Q: The target is a DUF7793 domain-containing protein from a Sphingobacteriaceae bacterium.

Target sequence: MTQNNITETRTASIHIDKNDIVIITMKNCGKVDEYDVLDFNLVLRHLTGGKPVLKLFDGRANWSMDRKAKERAKLENSAHHTLARAVVVSNFIKAALFKYLHELGKKGFPQEFFTDKDEAYKWLLSLKEKPKG

Starting nanobody sequence: QVQLVESGGGLVQPGGSLRLSCVDSRSSIGKGTMNWYRQAPGKERELVAALTPRGYTAYADSVKGRFTISRDNAKNTVYLQMRDLKPEDTAVYYCNLEDDDDDDDDPWGQGTQVTVSS

The two are predicted to dock like this:
């Protein structure tokens, strides 16, 4: 039975849904600093047990990251923590940020960009239902 | 080049208490997420408790309500207060500072043994 409770940080609402997909919804929080990222990373590790997961990241809210926050986000973007990530964005600046962070993770995982959250979710489900072997 | 030293372990009876200490000789305790892990023989190391610089805490379900992580920045020390100890808590306990990815040297110290036996 998956947990239905939403965990809140200053910057995001986070939960795992019934299909074991981690749903991350960014808040209109302005600038994300390195300590925000540390709180966020601990919430994710606690929710997932440190295991790699499918993530839906709804990044359409008004936020940005400073330099130290980008460096700290490296752990969240590791292939050891992410099976795949669907990123919902409303502008090219956010897409570029996620591409940059993805490359910092050193190991690839599937990442796709969407403007429609339902399409993002369907894409993640398609990956869950196609075993590799 | 060990920077973190664990202490405070020992042999206790079920239901007993211990307080583990993790001391950082380089005064880095307050700058990142501090973790306590444990590892029993033949088992994988598991996260027990964590504390972020802004005070967010997380605990393994098996220890929630019994263990408390805290920090004293003046002493560069993180504590794990363990209460109502059970035989399944027997393990070597390690602290670490979660600052880098897997590309860095192992940050693990030597650990401190906790043994809970009837």

A: All structures and binding outcomes here are computed predictions, not assay measurements.

Q: Numbering each chain sequentially, the first design makes the binder edits G32Y in CDR1 and D99Y in CDR3. G32 grazes target L38 and R72, and D99 grazes R72. What happens?

A: Predicted binding is reduced, so the start remains the running best. Y32 rests against target R72, while Y99 only brushes L75. These contacts do not explain the decline.

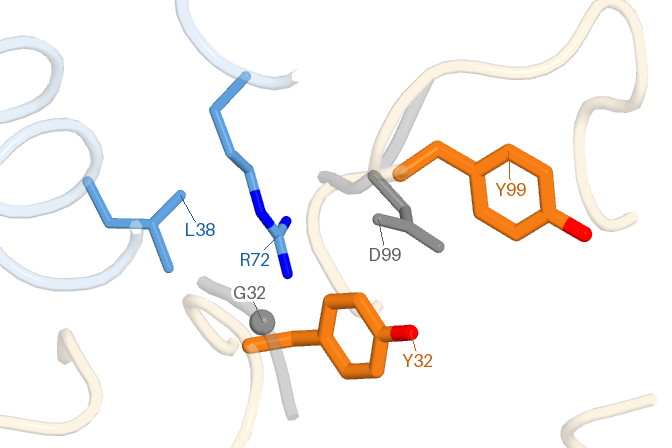
G32Y and D99Y near target L38 and R72, with old side chains gray, new ones orange and target residues blue. Each close-up shows one of several predicted models, with close polar atoms joined by dashes; only those that persist from model to model count as bonds in the text.

Q: What about pairing D99Y with Y56V in CDR2, where the tyrosine lies against target L42 and V43?

A: The modelled interface improves, and both edits enter the running best. V56 sits against target D39, Y99 has no lasting contact, and binder D101 now meets target L75. Either loop may settle better, but neither edit can be credited alone.

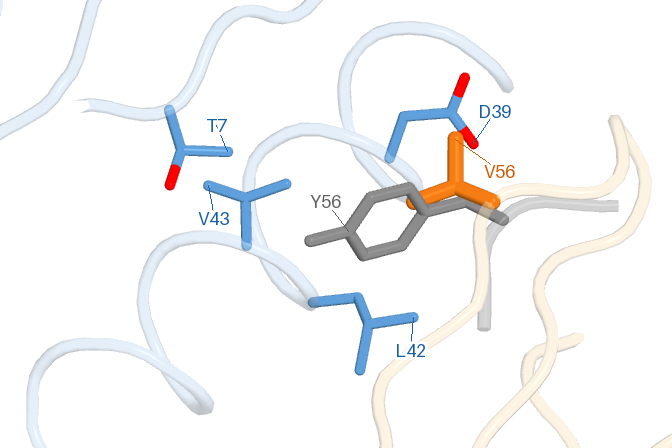
Y56V with target T7, D39, L42 and V43.

Q: Next come P53F and R54K in CDR2. P53 nestles against target Y35 and L38. R54 forms salt bridges with target D33 and D36 and leans on Y35, near the like-charged R10.

A: Predicted binding is sharply reduced, and the edits are dropped. No reliable pose emerges. Perhaps the loop needs proline's rigidity, or lysine cannot span the aspartates as arginine's broad tip does.

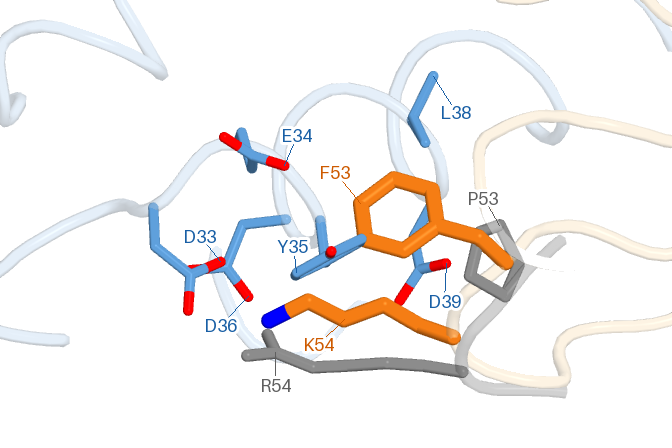
P53F and R54K overlaid on the earlier pose, near target D33, Y35, D36 and L38.

Q: How do N35L in CDR1 and E98G in CDR3 fare? Both original residues engage target R45, N35 by a hydrogen bond and E98 by a salt bridge.

A: The modelled interface deteriorates severely, so the running best stands. The binder cannot be placed with confidence. Neither replacement offers R45 a polar side chain, a plausible cause.

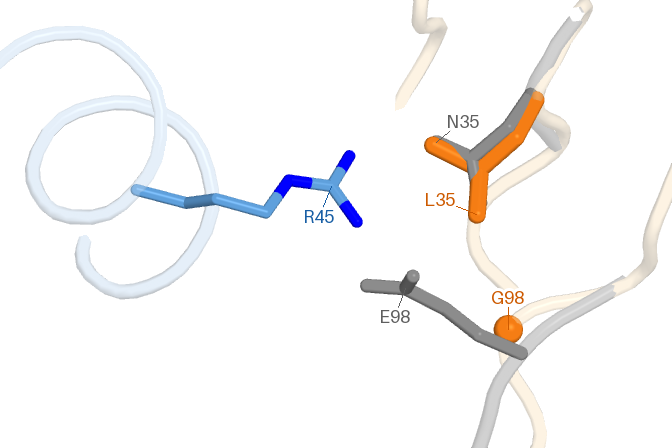
N35L and E98G superimposed on the earlier pose beside target R45.

Q: And V56I with D103P? V56 touches target D39, while D103 in CDR3 has no consistent partner.

A: Predicted binding is essentially unchanged, and neither edit is kept. The larger I56 reaches target L42 as well as D39, and P103 stays unengaged. Binder D101 loses target L75, so small gains and losses may cancel.

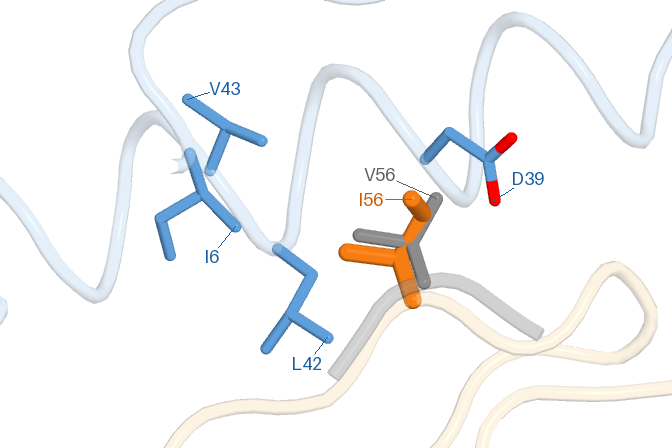
V56I among target I6, D39, L42 and V43.

Q: Another design combines S28L and G32Y in CDR1. S28 has no regular target contact, and G32 just skims target L38.

A: Predicted binding is improved, making this the running best. Y32 lies along target R72, and L28 finds no partner. A ring against arginine can be favorable, but G32Y also appears in the first design, which lost ground. The gain may therefore depend on S28L or the surrounding sequence.

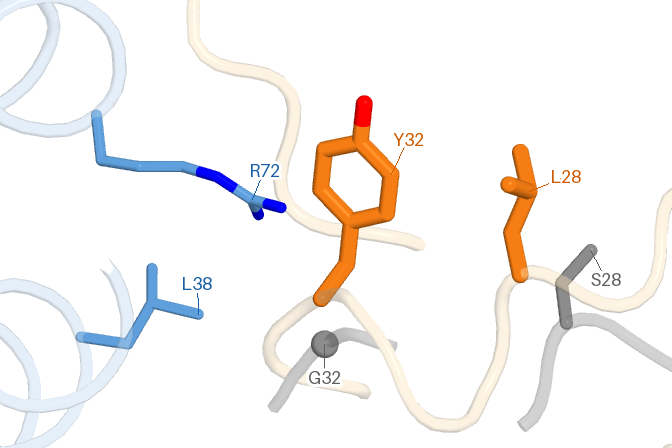
S28L and G32Y, shown with target L38 and R72.

Q: What follows from Y32N and V56R? Y32 rests on target R72, and V56 now touches both D39 and L42.

A: The modelled interface improves, and the running best takes both edits. N32 hydrogen-bonds to target R72. R56 stretches across target D39, L42 and V43 and hydrogen-bonds to the backbone of E8. Arginine probably suits this spot because its long stem covers nonpolar surface while its tip reaches a polar partner, though either edit could supply the gain.

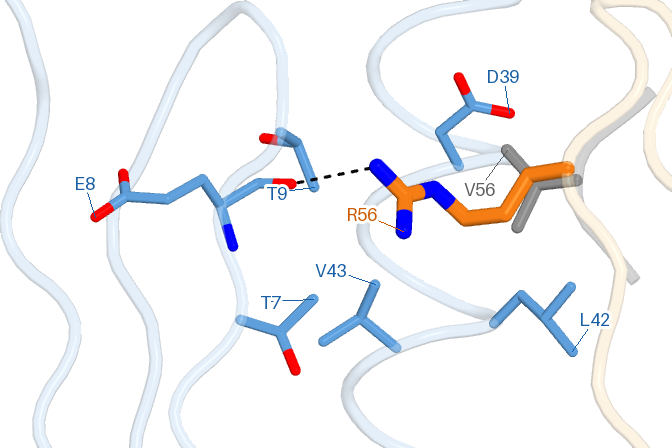
V56R with target E8, D39, L42 and V43.

Q: Consider K31T in CDR1 and D100Y in CDR3. K31's backbone hydrogen-bonds to target R72. D100 lies against that arginine, forming a salt bridge and a hydrogen bond to its backbone.

A: Predicted binding stays about level, so the running best holds. T31 preserves the backbone bond. Y100 rests on target E71 and R72 and makes a backbone-to-backbone hydrogen bond with L75, which may compensate for the lost salt bridge.

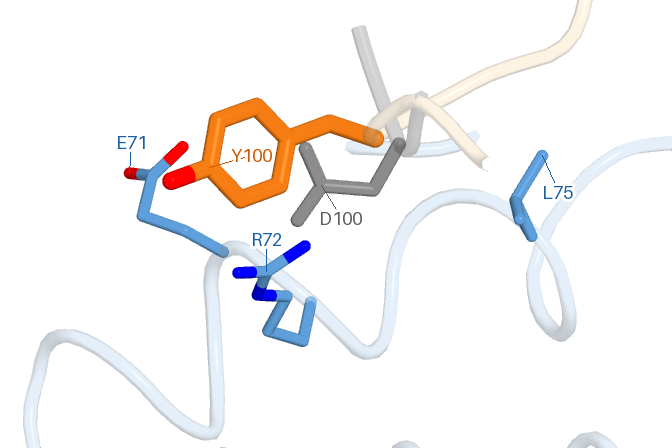
D100Y beside target E71, R72 and L75.

Q: What do T57V and Y59Q do in CDR2? T57 only brushes target L42, as Y59 does H46.

A: They leave predicted binding much the same and are not carried forward. V57 and Q59 make the same glancing contacts, suggesting that these side chains contribute little.

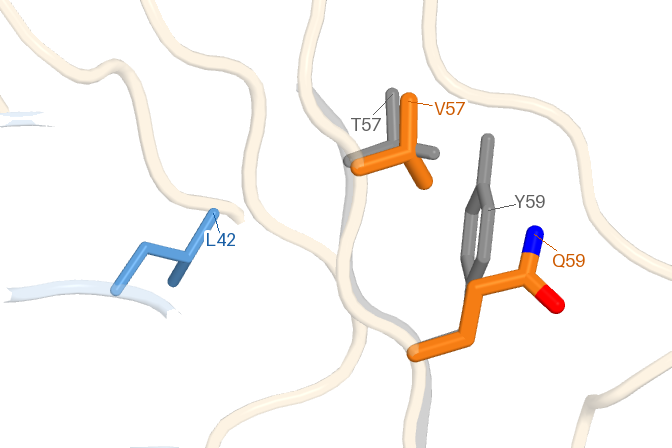
T57V and Y59Q near target L42.

Q: Suppose the edits are T57D and D102E. T57 skims target L42, and D102 in CDR3 has no stable contact.

A: The modelled interface is about as good as before, and the running best stays. D57 still grazes target L42, while E102 forms salt bridges with K74 and K106. Such pairs may add little when water competes for the charges.

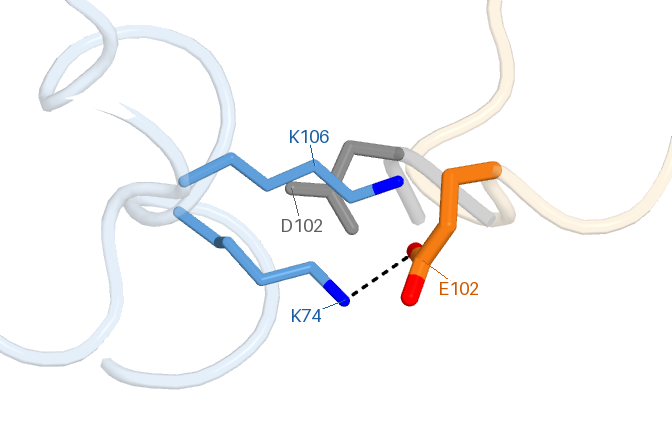
D102E with target K74 and K106.

Q: How about R54Y with D100N? R54 pairs with target D33 and D36 and leans on Y35, while D100 pairs with R72.

A: A large drop in predicted binding rules this design out, and it has no dependable pose. Both edits remove salt-bridging charges. Since a design with neutral Y100 holds level, losing R54 is the likelier cause.

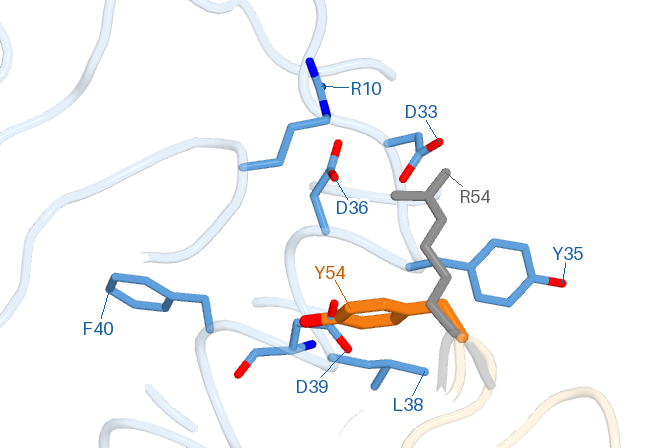
R54Y placed on the earlier pose, near target R10, D33, Y35 and D36.

Q: Then there are T33Y and D100R. T33 in CDR1 lightly touches target L38 and R45, and D100 holds R72.

A: The modelled interface deteriorates, and both edits are set aside. Y33 presses against target L38, L42, R45 and E76, hydrogen-bonding to E76 and the L38 backbone. However, R100 sits near the positive target R45, and binder K31 loses its bond to R72. Repulsion or a displaced CDR1 may outweigh the added contacts.

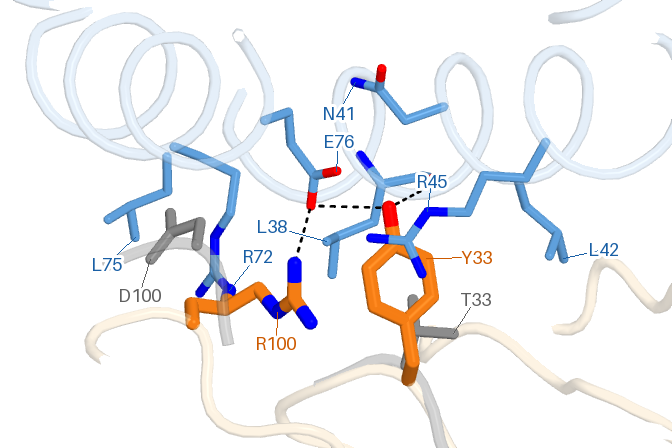
T33Y and D100R amid target L38, L42, R45, R72 and E76.

Q: What of K31L and D100T? Both old residues bond to target R72, K31 through its own backbone.

A: Predicted binding is reduced, leaving the running best in place. L31 keeps the backbone bond, but T100 merely grazes target L75. Unlike tyrosine, threonine seems to offer little in exchange for aspartate's hold on R72.

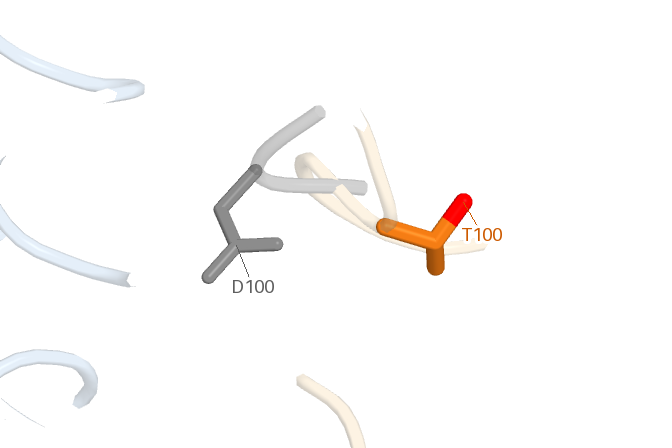
D100T, with the previous binder overlaid on the new pose.

Q: Take T52G in CDR2 with D102N. T52 hydrogen-bonds to target D39 and fits against D39 and L42, whereas D102 has no settled partner.

A: Here the modelled interface deteriorates greatly, and neither edit survives. G52 scarcely reaches target L42, and N102 remains free. Binder A58 loses L42, although binder T33 picks it up and R56 gains a salt bridge with target D39. Removing threonine's hydroxyl and bulk probably unsettles CDR2.

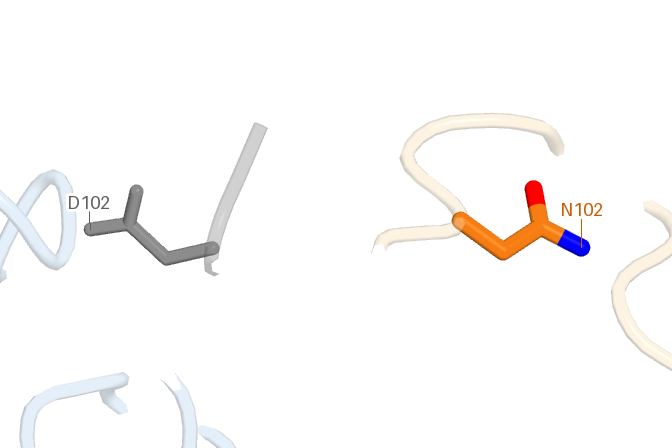
D102N, with the earlier binder superimposed on the new pose.

Q: What if T33Y accompanies E98D? T33 brushes target L38 and R45, and E98 has a salt bridge with R45.

A: Predicted binding is greatly reduced, so the running best is retained. D98 keeps the salt bridge. Y33 contacts target L38 and E76, hydrogen-bonding to E76 and the L38 backbone. Binder K31 loses its R72 bond in both T33Y designs, hinting that the ring shifts CDR1, though the shorter acid may also carry a cost.

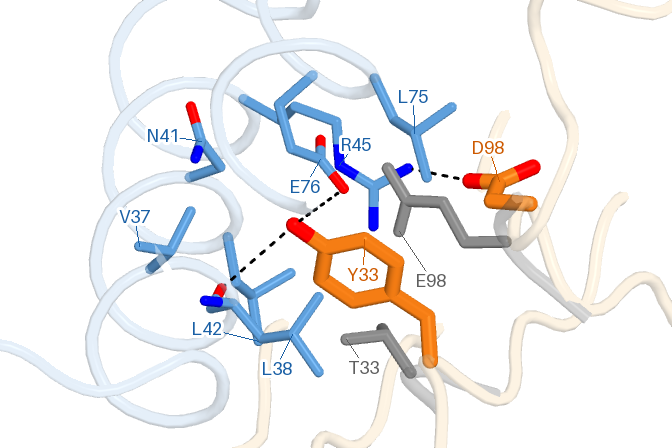
T33Y and E98D around target L38, R45 and E76.

Q: And P53Y with A58Y in CDR2? P53 sits against target Y35 and L38, and A58 against L42 and H46.

A: The modelled interface deteriorates steeply, and the edits are discarded. The pose is too uncertain to read contacts from. Large rings may not fit where these compact residues sit.

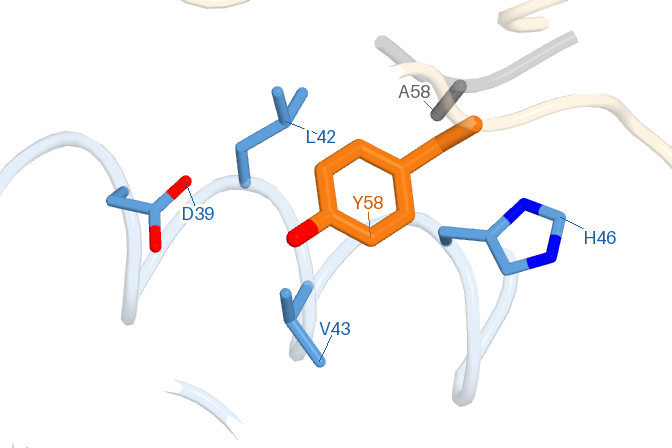
A58Y near target D39, L42, V43 and H46.

Q: How does R54P with R56W turn out? R54 engages target D33, Y35 and D36, while R56 covers D39, L42 and V43 and bonds to the E8 backbone.

A: Predicted binding is heavily reduced, and the running best remains. There is no trustworthy pose. Proline cannot form R54's salt bridges and may distort the loop, while tryptophan may not reproduce R56's reach.

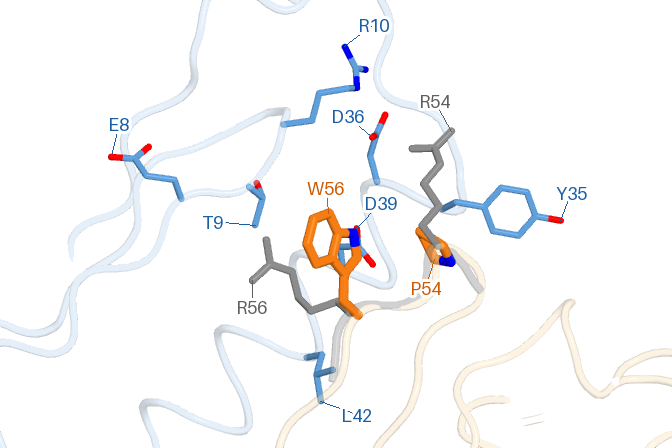
R54P and R56W laid over the earlier pose, near target E8, Y35, D36, D39 and L42.

Q: Which design is best overall?

A: It carries S28L, G32N, Y56R and D99Y relative to the start. Its predicted binding is greatly improved, and its interface is modelled with confidence.

Its sequence: QVQLVESGGGLVQPGGSLRLSCVDSRSLIGKNTMNWYRQAPGKERELVAALTPRGRTAYADSVKGRFTISRDNAKNTVYLQMRDLKPEDTAVYYCNLEYDDDDDDDPWGQGTQVTVSS

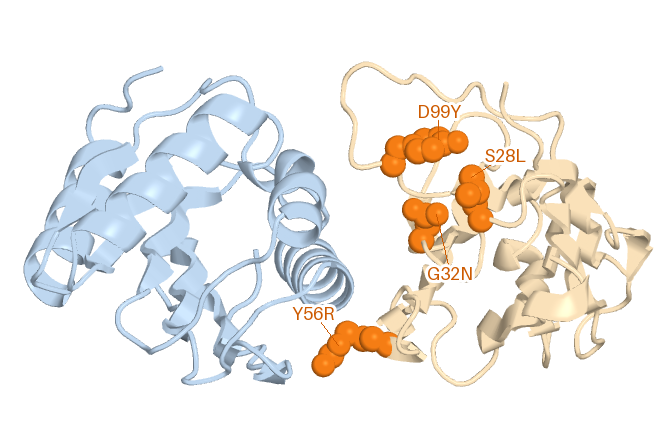
The whole final complex, with the target pale blue, the binder pale orange and side chains that differ from the start as orange spheres.

Q: So what does this target want from a binder?

A: The predictions favor a CDR2 fitted closely to the target helix from Y35 to H46. Binder R54 pairs with target D33 and D36, T52 offers D39 a hydroxyl, and compact A50, P53 and A58 cover target Y35, L38, L42 and H46. A long arginine at binder position 56 reaches the target's E8 backbone.

They also favor polar and acidic partners for the target's arginines: binder N35 and E98 for R45, and N32, D100 and the backbone of position 31 for R72. Tyrosine at 100 appears tolerable, as do the edits tried at 57, 59 and 103, although binder D103 pairs with target K106 in the final model.

The predictions argue against replacing binder R54, stripping polar groups from 35, 52 or 98, putting large rings at 33, 53 or 58, and placing positive charge at 100. Because the edits come in pairs, each of these preferences remains an inference.